The target was a DUF3861 family protein from Flavobacteriales, or possibly one domain of it.

Target sequence: MGKKSNKYKLSLELIELIRPDNSEYLPIVIEFDNHDNIFKIIERMKKRNRFKTEQQSVEFAIGLKLFSEVMLKNKDNPLFE

Starting antibody Fv, numbered sequentially along each chain: VH: QVQLQQSGADLVRPGASVKLSCTASGFSLIINYMHWVKQRPEQGLEWIGRILFGIDDAKYAPKFQDKATLTADTSSNTAYLQLSSLTSEDTAVYYCGRGIGTFSWGQGTTLTVSS VL: DIVMTQSQKLMSTSVGDRVSITCKASQIVDKDVAWYQQKPGQSPKPLIYLAKKRDTGVPDRFTGSGSGTDFTLTINNVQSDDLADYFCLQLDTDPLTFGAGTKLELK

The predicted pose of the binder on its target:
């Protein structure tokens, strides 16, 4: 029907470096669309208990969703051969 | 070398369910899409859906939303197509296909639904 | 759903000929079109992806062209081994949709 997608925001903030340097690293904020309910996918991955921690299941689900969308939008990039 | 090996031909009765398999070799399926396609002589090729193995993220064509269930088992590198409430309209050859810009196709599984 | 129309259902040809098979999308699909060859009793064989890139092992006499809505598969110097069904697939928009096919046969 329509082309509506769910809208998401993800932020990455540096808390601590193992080896501090003189650089200041501002938070990275990304906004992206996805037709999936990513939170339902996260809950499914938690229930599978495939990793040492629930946090790893969350990390895996988010990471793979982001990677797969980049891959689908860049099919001609040699990196994905 | 990428290869997809599908389960053998099956003969089933109307009303039953069936689970067809597609096993991949030569690549890890975790970050790959596996597609399923139905082929009948008069209706041609119809895309059933795809699944992203690592997170069981399945998408279906609307026509198959209530007919098909796609699953994956990453430990065996195998994708599954389950078809429910079978009718004669489900008699077809079913293909799996791996890829994003095109498919590398399995050999096909013939399903016959007959009394 | 995007309809992929192959206007020629059957094409008769001779060995050595040049044949062009067309596929028209009902909406813009950019370049996200693949072409397949299928012989009776066999699974489809990939030929072209992203409208014009040849798949591994596909002879140079197969070329793809087009973008947007109009796509063409051209077979130069047709061989007897090329007699098959040919169909397109759009991968731009779900559900993915196939053309109905064009059968290539000898005169």
């Amino acid at each position: 029907m329509g082309k509506k997608s769910n809208k998401y925001k993800l932020s990455l903030e540096l808390i601590e470096l193992i080896r501090p340097d003189n650089s200041e690293y501002l938070p990275i904020v990304i906004e992206f669309d996805n037709h999936d309910n990513i939170f339902k996918i996260i809950e499914r991955m938690k229930k599978r208990n495939r990793f040492k921690t629930e946090q790893q299941s969350v990390e895996f689900a988010i990471g793979l969703k982001l990677f797969s969308e980049v891959m689908l939008k860049n099919k001609d990039n040699p990196l994905f051969e | 070398q990428v290869q997809l090996q599908q389960s053998g031909a099956d003969l089933v009765r109307p009303g039953a369910s069936v689970k067809l398999s597609c096993t991949a070799s030569g690549f890890s399926l975790i970050i790959n899409y596996m597609h399923w396609v139905k082929q009948r002589p008069e209706q041609g090729l119809e895309w059933i859906g795809r699944i992203l193995f690592g997170i069981d993220d399945a998408k279906y064509a609307p026509k198959f939303q209530d007919k098909a269930t796609l699953t994956a088992d990453t430990s065996s590198n195998t994708a599954y197509l389950q078809l429910s409430s079978l009718t004669s309209e489900d008699t077809a050859v079913y293909y799996c296909g791996r890829g994003i810009g095109t498919f590398s196709w399995g050999q096909g599984t013939t399903l016959t639904v007959s009394s | 759903d995007i309809v992929m129309t192959q206007s020629q259902k059957l094409m008769s040809t001779s060995v050595g000929d040049r044949v062009s098979i067309t596929c028209k999308a009902s909406q813009i699909v950019d370049k996200d079109v693949a072409w397949y060859q299928q012989k009776p009793g066999q699974s489809p064989k990939p030929l072209i992806y992203l409208a014009k890139k040849r798949d591994t092992g596909v002879p140079d006499r197969f070329t793809g062209s087009g973008s947007g809505t109009d796509f063409t598969l051209t077979i130069n110097n047709v061989q007897s081994d090329d007699l098959a069904d040919y169909f397109c697939l759009q991968l731009d928009t779900d559900p993915l949709t196939f053309g109905a096919g064009t059968k290539l046969e000898l005169k």

All structures and effects on binding were evaluated by computation, and none was measured.

## Variant 1: heavy 56 and 57, light 31

The first variant combined heavy D56W and D57E with light K31R. Heavy Asp56, heavy Asp57 and light Lys31 had formed salt bridges with target Arg48, Lys65 and Asp76, respectively. The substitutions were predicted to be tolerated, and the starting design remained the reference. Trp56 lay against Arg48, Glu57 kept its bridge, and Arg31 only grazed Asp76, which light Lys53 now touched. New packing may have offset the lost charge pairs.

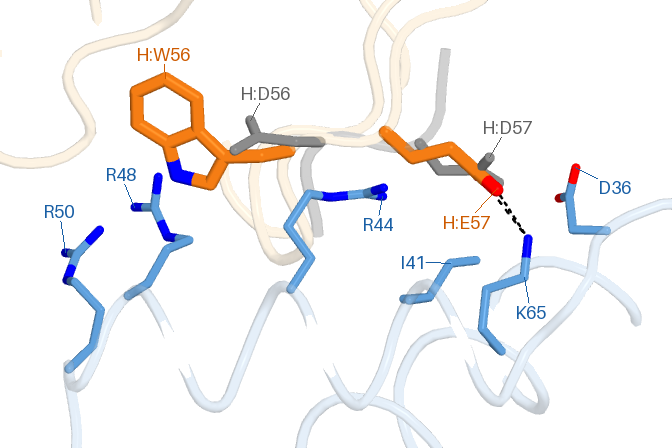
Heavy D56W and D57E near target Asp36, Arg48 and Lys65, with old side chains gray, new ones orange and target residues blue. Only one of the repeated predictions is pictured each time, with dashes for its possible hydrogen bonds; the text follows the consensus of the predictions, so the two can differ.

## Variant 2: heavy 55 and 56

Heavy I55L and D56E altered CDR-H2, where Ile55 had sat among target Ile41, Met45, Phe60 and Leu64, and both residues made backbone hydrogen bonds with Arg44. This variant was a better predicted binder and became the reference. Leu55 additionally reached Ala61 and Lys65, Glu56 preserved the Arg48 bridge, and heavy Thr74 gained a hydrogen bond to target Arg50. Leucine may have filled this helical pocket more completely, although its contribution was not isolated.

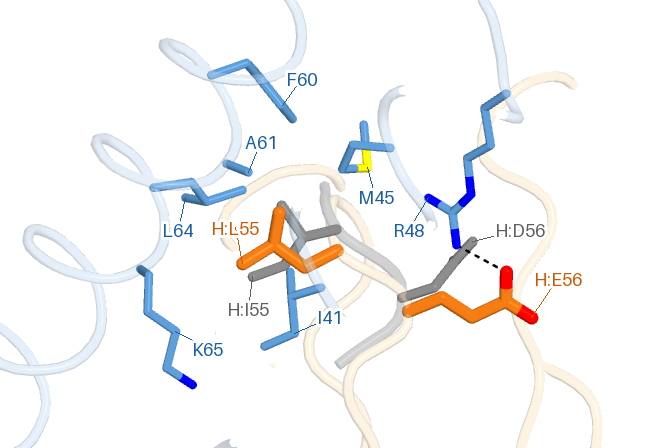
Heavy I55L and D56E with target Ile41, Met45, Arg48, Phe60, Ala61 and Leu64.

## Variant 3: heavy 31 and 56

Heavy I31D replaced a residue resting on target Leu64 and Phe67, while heavy E56Y removed the partner of Arg48. The pair was predicted to be harmless but was not retained. Asp31 touched only Phe67, and Tyr56 lay against Met45 and Arg48 with the backbone bond intact. An aromatic ring again seemed able to stand in for the salt bridge.

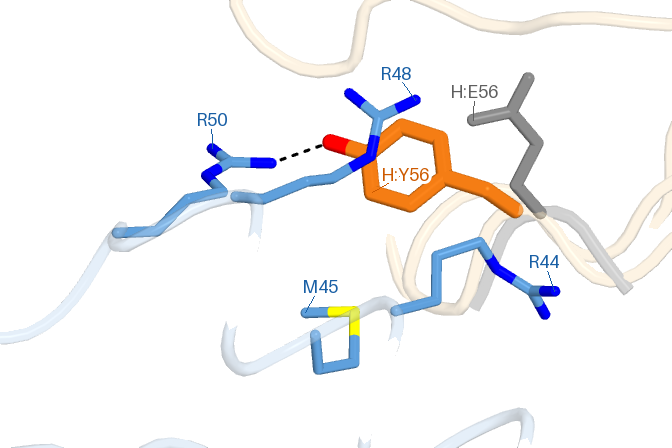
Heavy E56Y beside target Arg44, Met45, Arg48 and Arg50.

## Variant 4: heavy 30, 56 and 100

Heavy I30T, E56F and I100F were introduced together. Ile30 had contacted target Phe60, Glu56 had paired with Arg48, and Ile100 had nestled against Met71, Leu72 and Lys75. The result was a poorer predicted binder, with no reliable model of the complex, and was discarded. Since other aromatics had been accepted at 56, a polar residue at 30 or crowding at 100 seemed likelier causes.

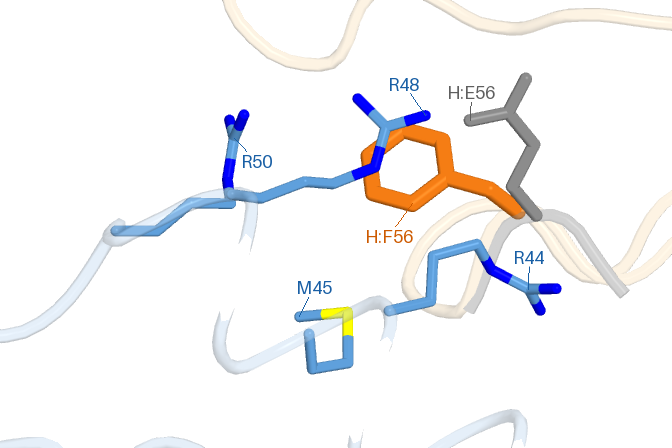
Heavy E56F near target Arg44, Met45 and Arg48.

## Variant 5: heavy 59, light 93 and 94

Heavy K59T accompanied light T93D and D94E. Lys59 had formed a salt bridge with target Asp36, Thr93 had brushed target Lys3, and Asp94 had no persistent partner. Predicted binding was essentially unchanged, so the reference stood. Thr59 scarcely reached Asp36, Asp93 settled against Lys3, and Glu94 stayed free. The lost bridge was apparently dispensable or compensated.

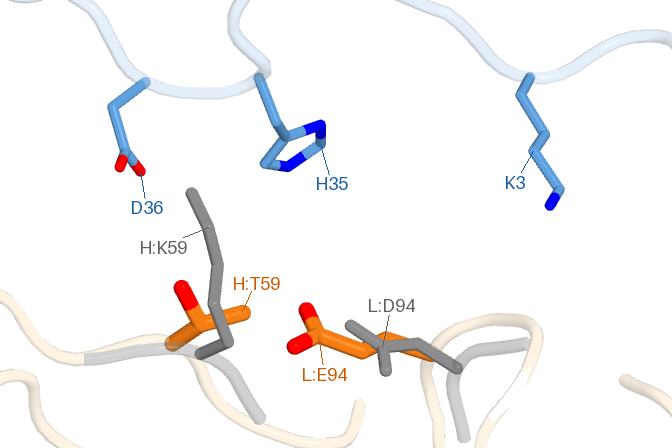
Heavy K59T and light D94E with target Lys3, His35 and Asp36.

## Variant 6: heavy 31 and 33

Heavy I31W and Y33F changed the CDR-H1 residues covering target Leu64 and Phe67, and Ser68, Met71 and Leu72, respectively. Both together were predicted to be tolerated, without displacing the reference. The new rings kept the same partners, while heavy Lys59 came near the like charge of target Lys65. Position 31 seemed to have room to spare, and the hydroxyl at 33 appeared unnecessary.

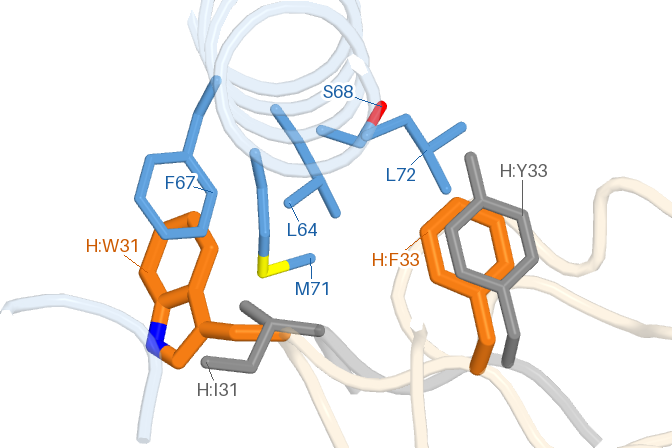
Heavy I31W and Y33F against target Leu64, Phe67, Ser68, Met71 and Leu72.

## Variant 7: heavy 31, 52 and 56

Heavy I31V, L52T and E56Q affected contacts with target Leu64 and Phe67, with Ser68, and with Arg44 and Arg48, in that order. The combination was predicted to be harmful and was dropped. No dependable binding geometry emerged. Positions 31 and 56 had accepted larger changes, so suspicion fell tentatively on the smaller, more polar Thr52.

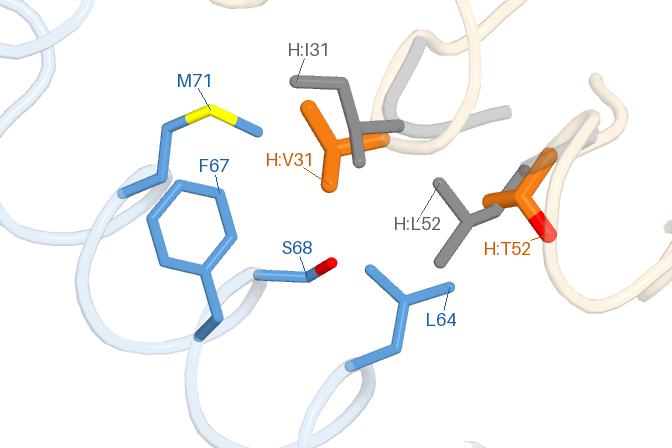
Heavy I31V and L52T near target Leu64, Phe67 and Ser68.

## Variant 8: heavy 31, light 49

Heavy I31L, at the contact with target Leu64 and Phe67, was paired with light Y49E, at a framework position that skimmed target Glu81. These substitutions were predicted to be harmless, and the reference was kept. Leu31 retained both partners and Glu49 had none, consistent with a conservative exchange and a peripheral one.

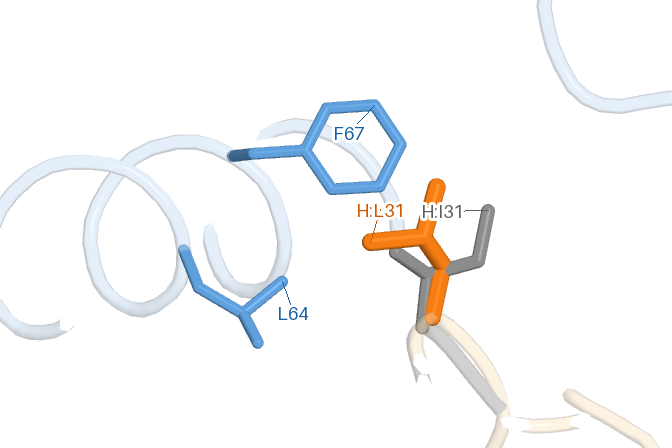
Heavy I31L against target Leu64 and Phe67.

## Variant 9: heavy 55, light 32

Heavy L55F enlarged the residue in the helical pocket, and light D32P removed a salt bridge with target Lys75. The variant was a much poorer predicted binder and was rejected. Its complex could not be modelled with confidence. The ring may have overfilled the pocket, but proline could equally have done harm by removing the charge or distorting CDR-L1.

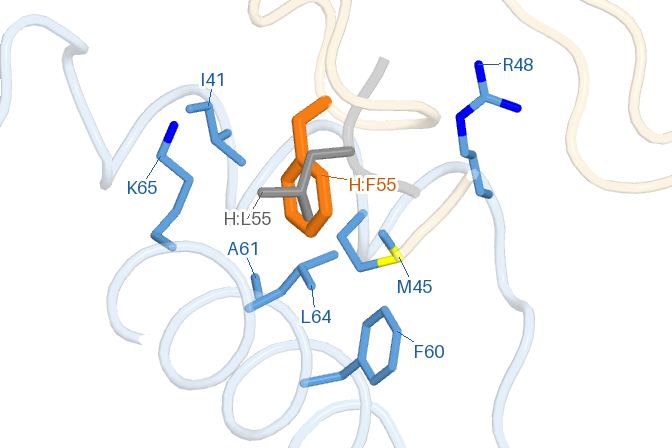
Heavy L55F among target Ile41, Met45, Phe60, Ala61, Leu64 and Lys65.

## Variant 10: heavy 31 and 55, light 91

Heavy I31L and L55Y were combined with light L91K. The heavy residues had both touched target Leu64, and light Leu91 had made a backbone hydrogen bond with Lys75. This set was predicted to be severely damaging and was not kept. The binder's placement became uncertain. Leu31 had already been tolerated, leaving bulk at 55 or repulsion between Lys91 and target Lys75 as plausible explanations.

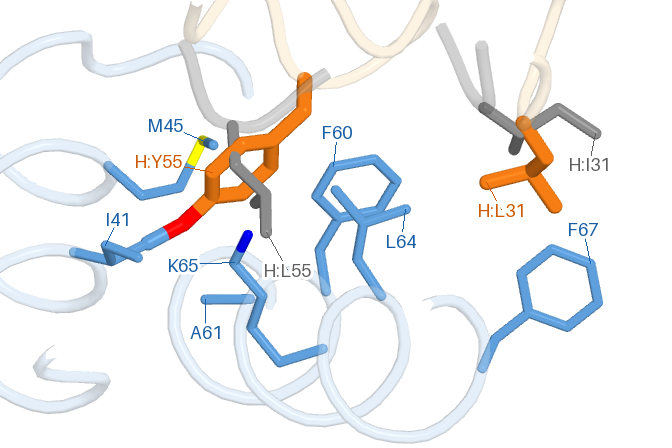
Heavy L55Y and I31L with target Ile41, Met45, Phe60, Leu64 and Phe67.

## Variant 11: heavy 54 and 57, light 49

Heavy G54R and D57S were tested with light Y49S. Gly54 had lightly touched target Met45, Phe60 and Leu64, Asp57 had bridged to Lys65, and Tyr49 had grazed Glu81. A poorer predicted binder resulted, and the reference held. Without a trustworthy structure the cause remained open, although a long, charged arginine would probably suit the pocket's hydrophobic rim badly.

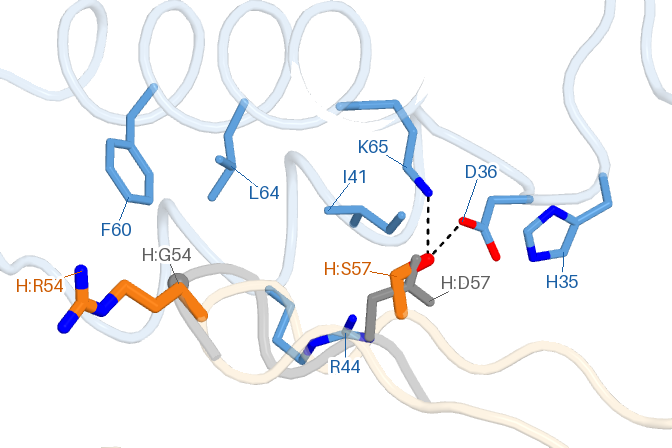
Heavy G54R and D57S near target Asp36, Phe60, Leu64 and Lys65.

## Variant 12: heavy 30, light 91

Heavy I30K replaced a contact with target Phe60, and light L91M changed a residue hydrogen-bonded through the backbone to Lys75. The pair was predicted to be harmful and was set aside. No convincing complex was obtained. Lysine may have been a poor neighbour for Phe60, or methionine may have shifted CDR-L3.

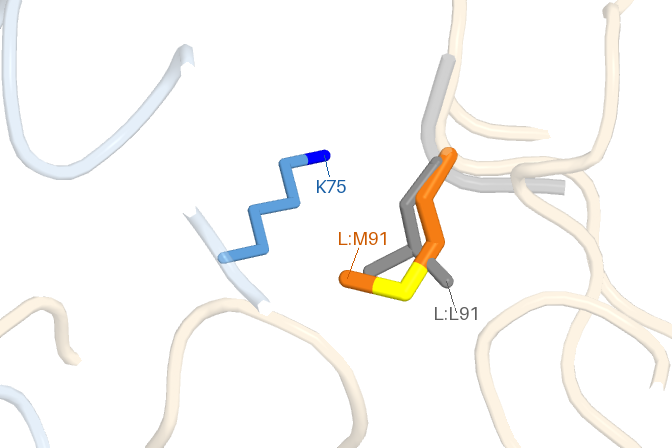
Light L91M beside target Lys75.

## Variant 13: heavy 33 and 55, light 49

Heavy Y33F and L55Y were joined by light Y49F, altering the contact with target Ser68, Met71 and Leu72, the pocket residue, and the marginal contact with Glu81. The variant was predicted to be highly damaging and was abandoned. It adopted no well-defined position on the target. Because Phe33 and a more drastic change at light 49 had been tolerated, Tyr55 was the probable cause.

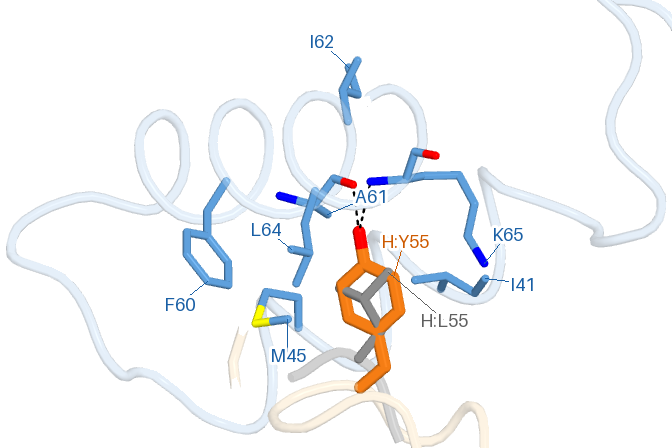
Heavy L55Y among target Ile41, Met45, Phe60, Ala61 and Leu64.

## Variant 14: heavy 57 and 101

Heavy D57N and G101A came next. Asp57 had paired with target Lys65 while lying close to the like-charged Asp36, and Gly101 had hardly reached Lys75. The substitutions were predicted to be advantageous and defined a new reference. Asn57 hydrogen-bonded to Asp36 and touched Ile41, and Ala101 rested against Lys75, although heavy Glu56 lost its packing on Arg48. Relieved repulsion and the added methyl group may together have outweighed the lost Lys65 bridge.

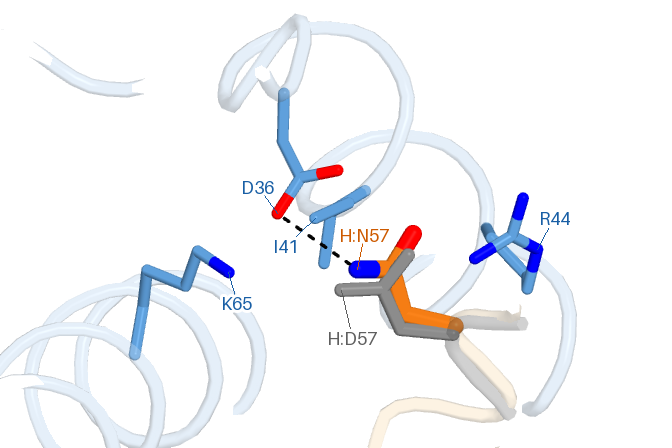
Heavy D57N with target Asp36, Ile41, Arg44 and Lys65.

## Variant 15: heavy 30, 31 and 33

Heavy I30V, I31T and Y33F changed the CDR-H1 residues lying along the target helix from Phe60 to Leu72. The variant proved a better predicted binder and took over as the reference. All three positions kept their partners, so the contacts did not explain the gain.

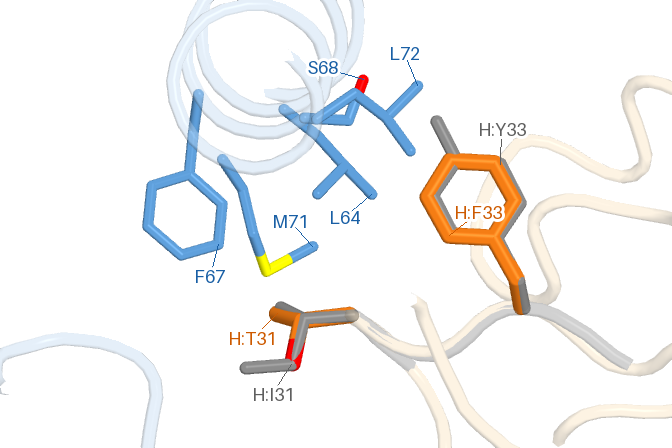
Heavy I31T and Y33F along target Leu64, Phe67, Ser68, Met71 and Leu72.

## Variant 16: light 32 and 53

Light D32S removed the acid paired with target Lys75, and light K53H replaced a residue that grazed Asp76 and Glu81. These changes were predicted to be harmful and were not carried forward. Ser32 only brushed Lys75, and His53 had no stable partner. Heavy Ile100 also lost its backbone bond to Lys75, while heavy Phe33 and light Lys31 lost packing on Met71 and Asp76, respectively. Asp32 may therefore have helped hold this target loop in place.

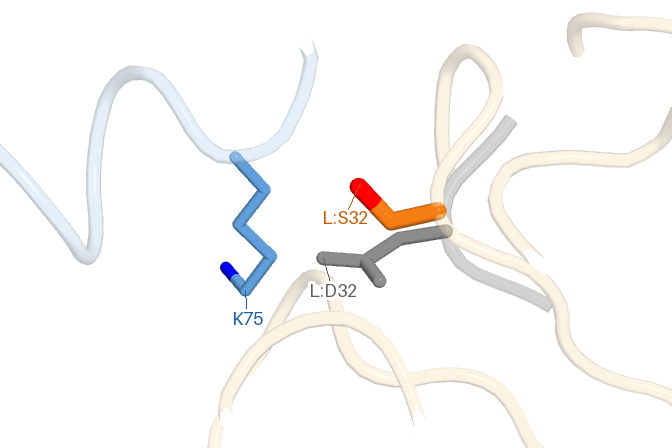
Light D32S beside target Lys75.

## Variant 17: heavy 54 and 55

Heavy G54A added a methyl group close to target Met45, Arg50, Phe60 and Leu64, while heavy L55Y enlarged the adjacent pocket residue. This was a far poorer predicted binder, leaving the reference unchanged. The modelled arrangement was unreliable. Every aromatic at 55 had accompanied a large loss, suggesting a size limit, though Ala54 may have contributed.

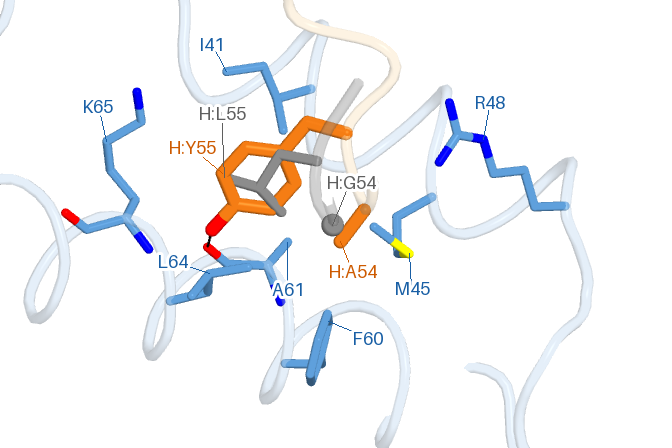
Heavy G54A and L55Y near target Ile41, Met45, Phe60 and Leu64.

## Variant 18: heavy 31 and 53, light 94

Heavy T31I restored the original residue against target Leu64 and Phe67, while heavy F53V and light D94L changed residues without lasting target contacts. The combination was predicted to be helpful and became the reference. Ile31 kept both partners, and Val53 and Leu94 gained none. Heavy Phe33 lost Met71, and heavy Lys59 no longer sat near target Lys65. Reduced repulsion or altered loop shape may have helped, but the contacts offered no clear explanation.

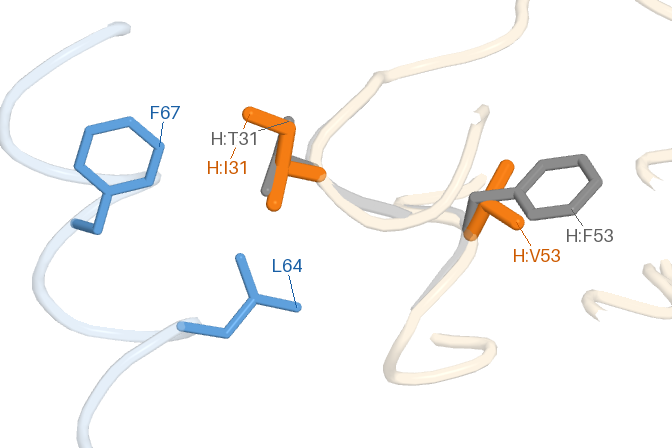
Heavy T31I and F53V with target Leu64 and Phe67.

## The resulting design and the target's preferences

Variant 18 was the best design overall and a far better predicted binder than the start, with a confidently modelled interface. It carried heavy I30V, Y33F, F53V, I55L, D56E, D57N and G101A, and light D94L.

Final sequence: VH: QVQLQQSGADLVRPGASVKLSCTASGFSLVINFMHWVKQRPEQGLEWIGRILVGLENAKYAPKFQDKATLTADTSSNTAYLQLSSLTSEDTAVYYCGRGIATFSWGQGTTLTVSS VL: DIVMTQSQKLMSTSVGDRVSITCKASQIVDKDVAWYQQKPGQSPKPLIYLAKKRDTGVPDRFTGSGSGTDFTLTINNVQSDDLADYFCLQLDTLPLTFGAGTKLELK

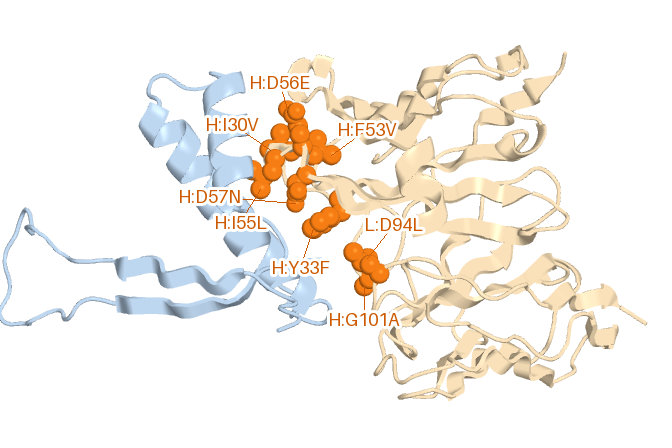
The final complex, with the target pale blue, the binder pale orange and side chains differing from the start as orange spheres.

The predictions favored hydrophobic side chains of moderate size on the target's helices. Central was leucine at heavy 55, among target Ile41, Met45, Phe60, Ala61, Leu64 and Lys65. Around it, the preferred heavy residues were valine or isoleucine at 30 against Phe60, an aromatic at 33 and leucine at 52 against Ser68, and isoleucine at 100 against Met71 and Leu72. Heavy 31 was permissive.

At the polar edges, the predictions favored glutamate at heavy 56 facing target Arg48 and Arg50, although tryptophan and tyrosine were tolerated, and neutral asparagine at heavy 57 near Asp36. Target Lys75 was best served by aspartate at light 32, alanine at heavy 101, and backbone bonds involving heavy Ile100 and light Leu91.

The clearest thing to avoid was an aromatic at heavy 55. Polar residues at heavy 30 or 52, a larger residue at heavy 100, and replacement of heavy Gly54, light Asp32 or light Leu91 also accompanied poorer predicted binding, although none of these changes was tested alone.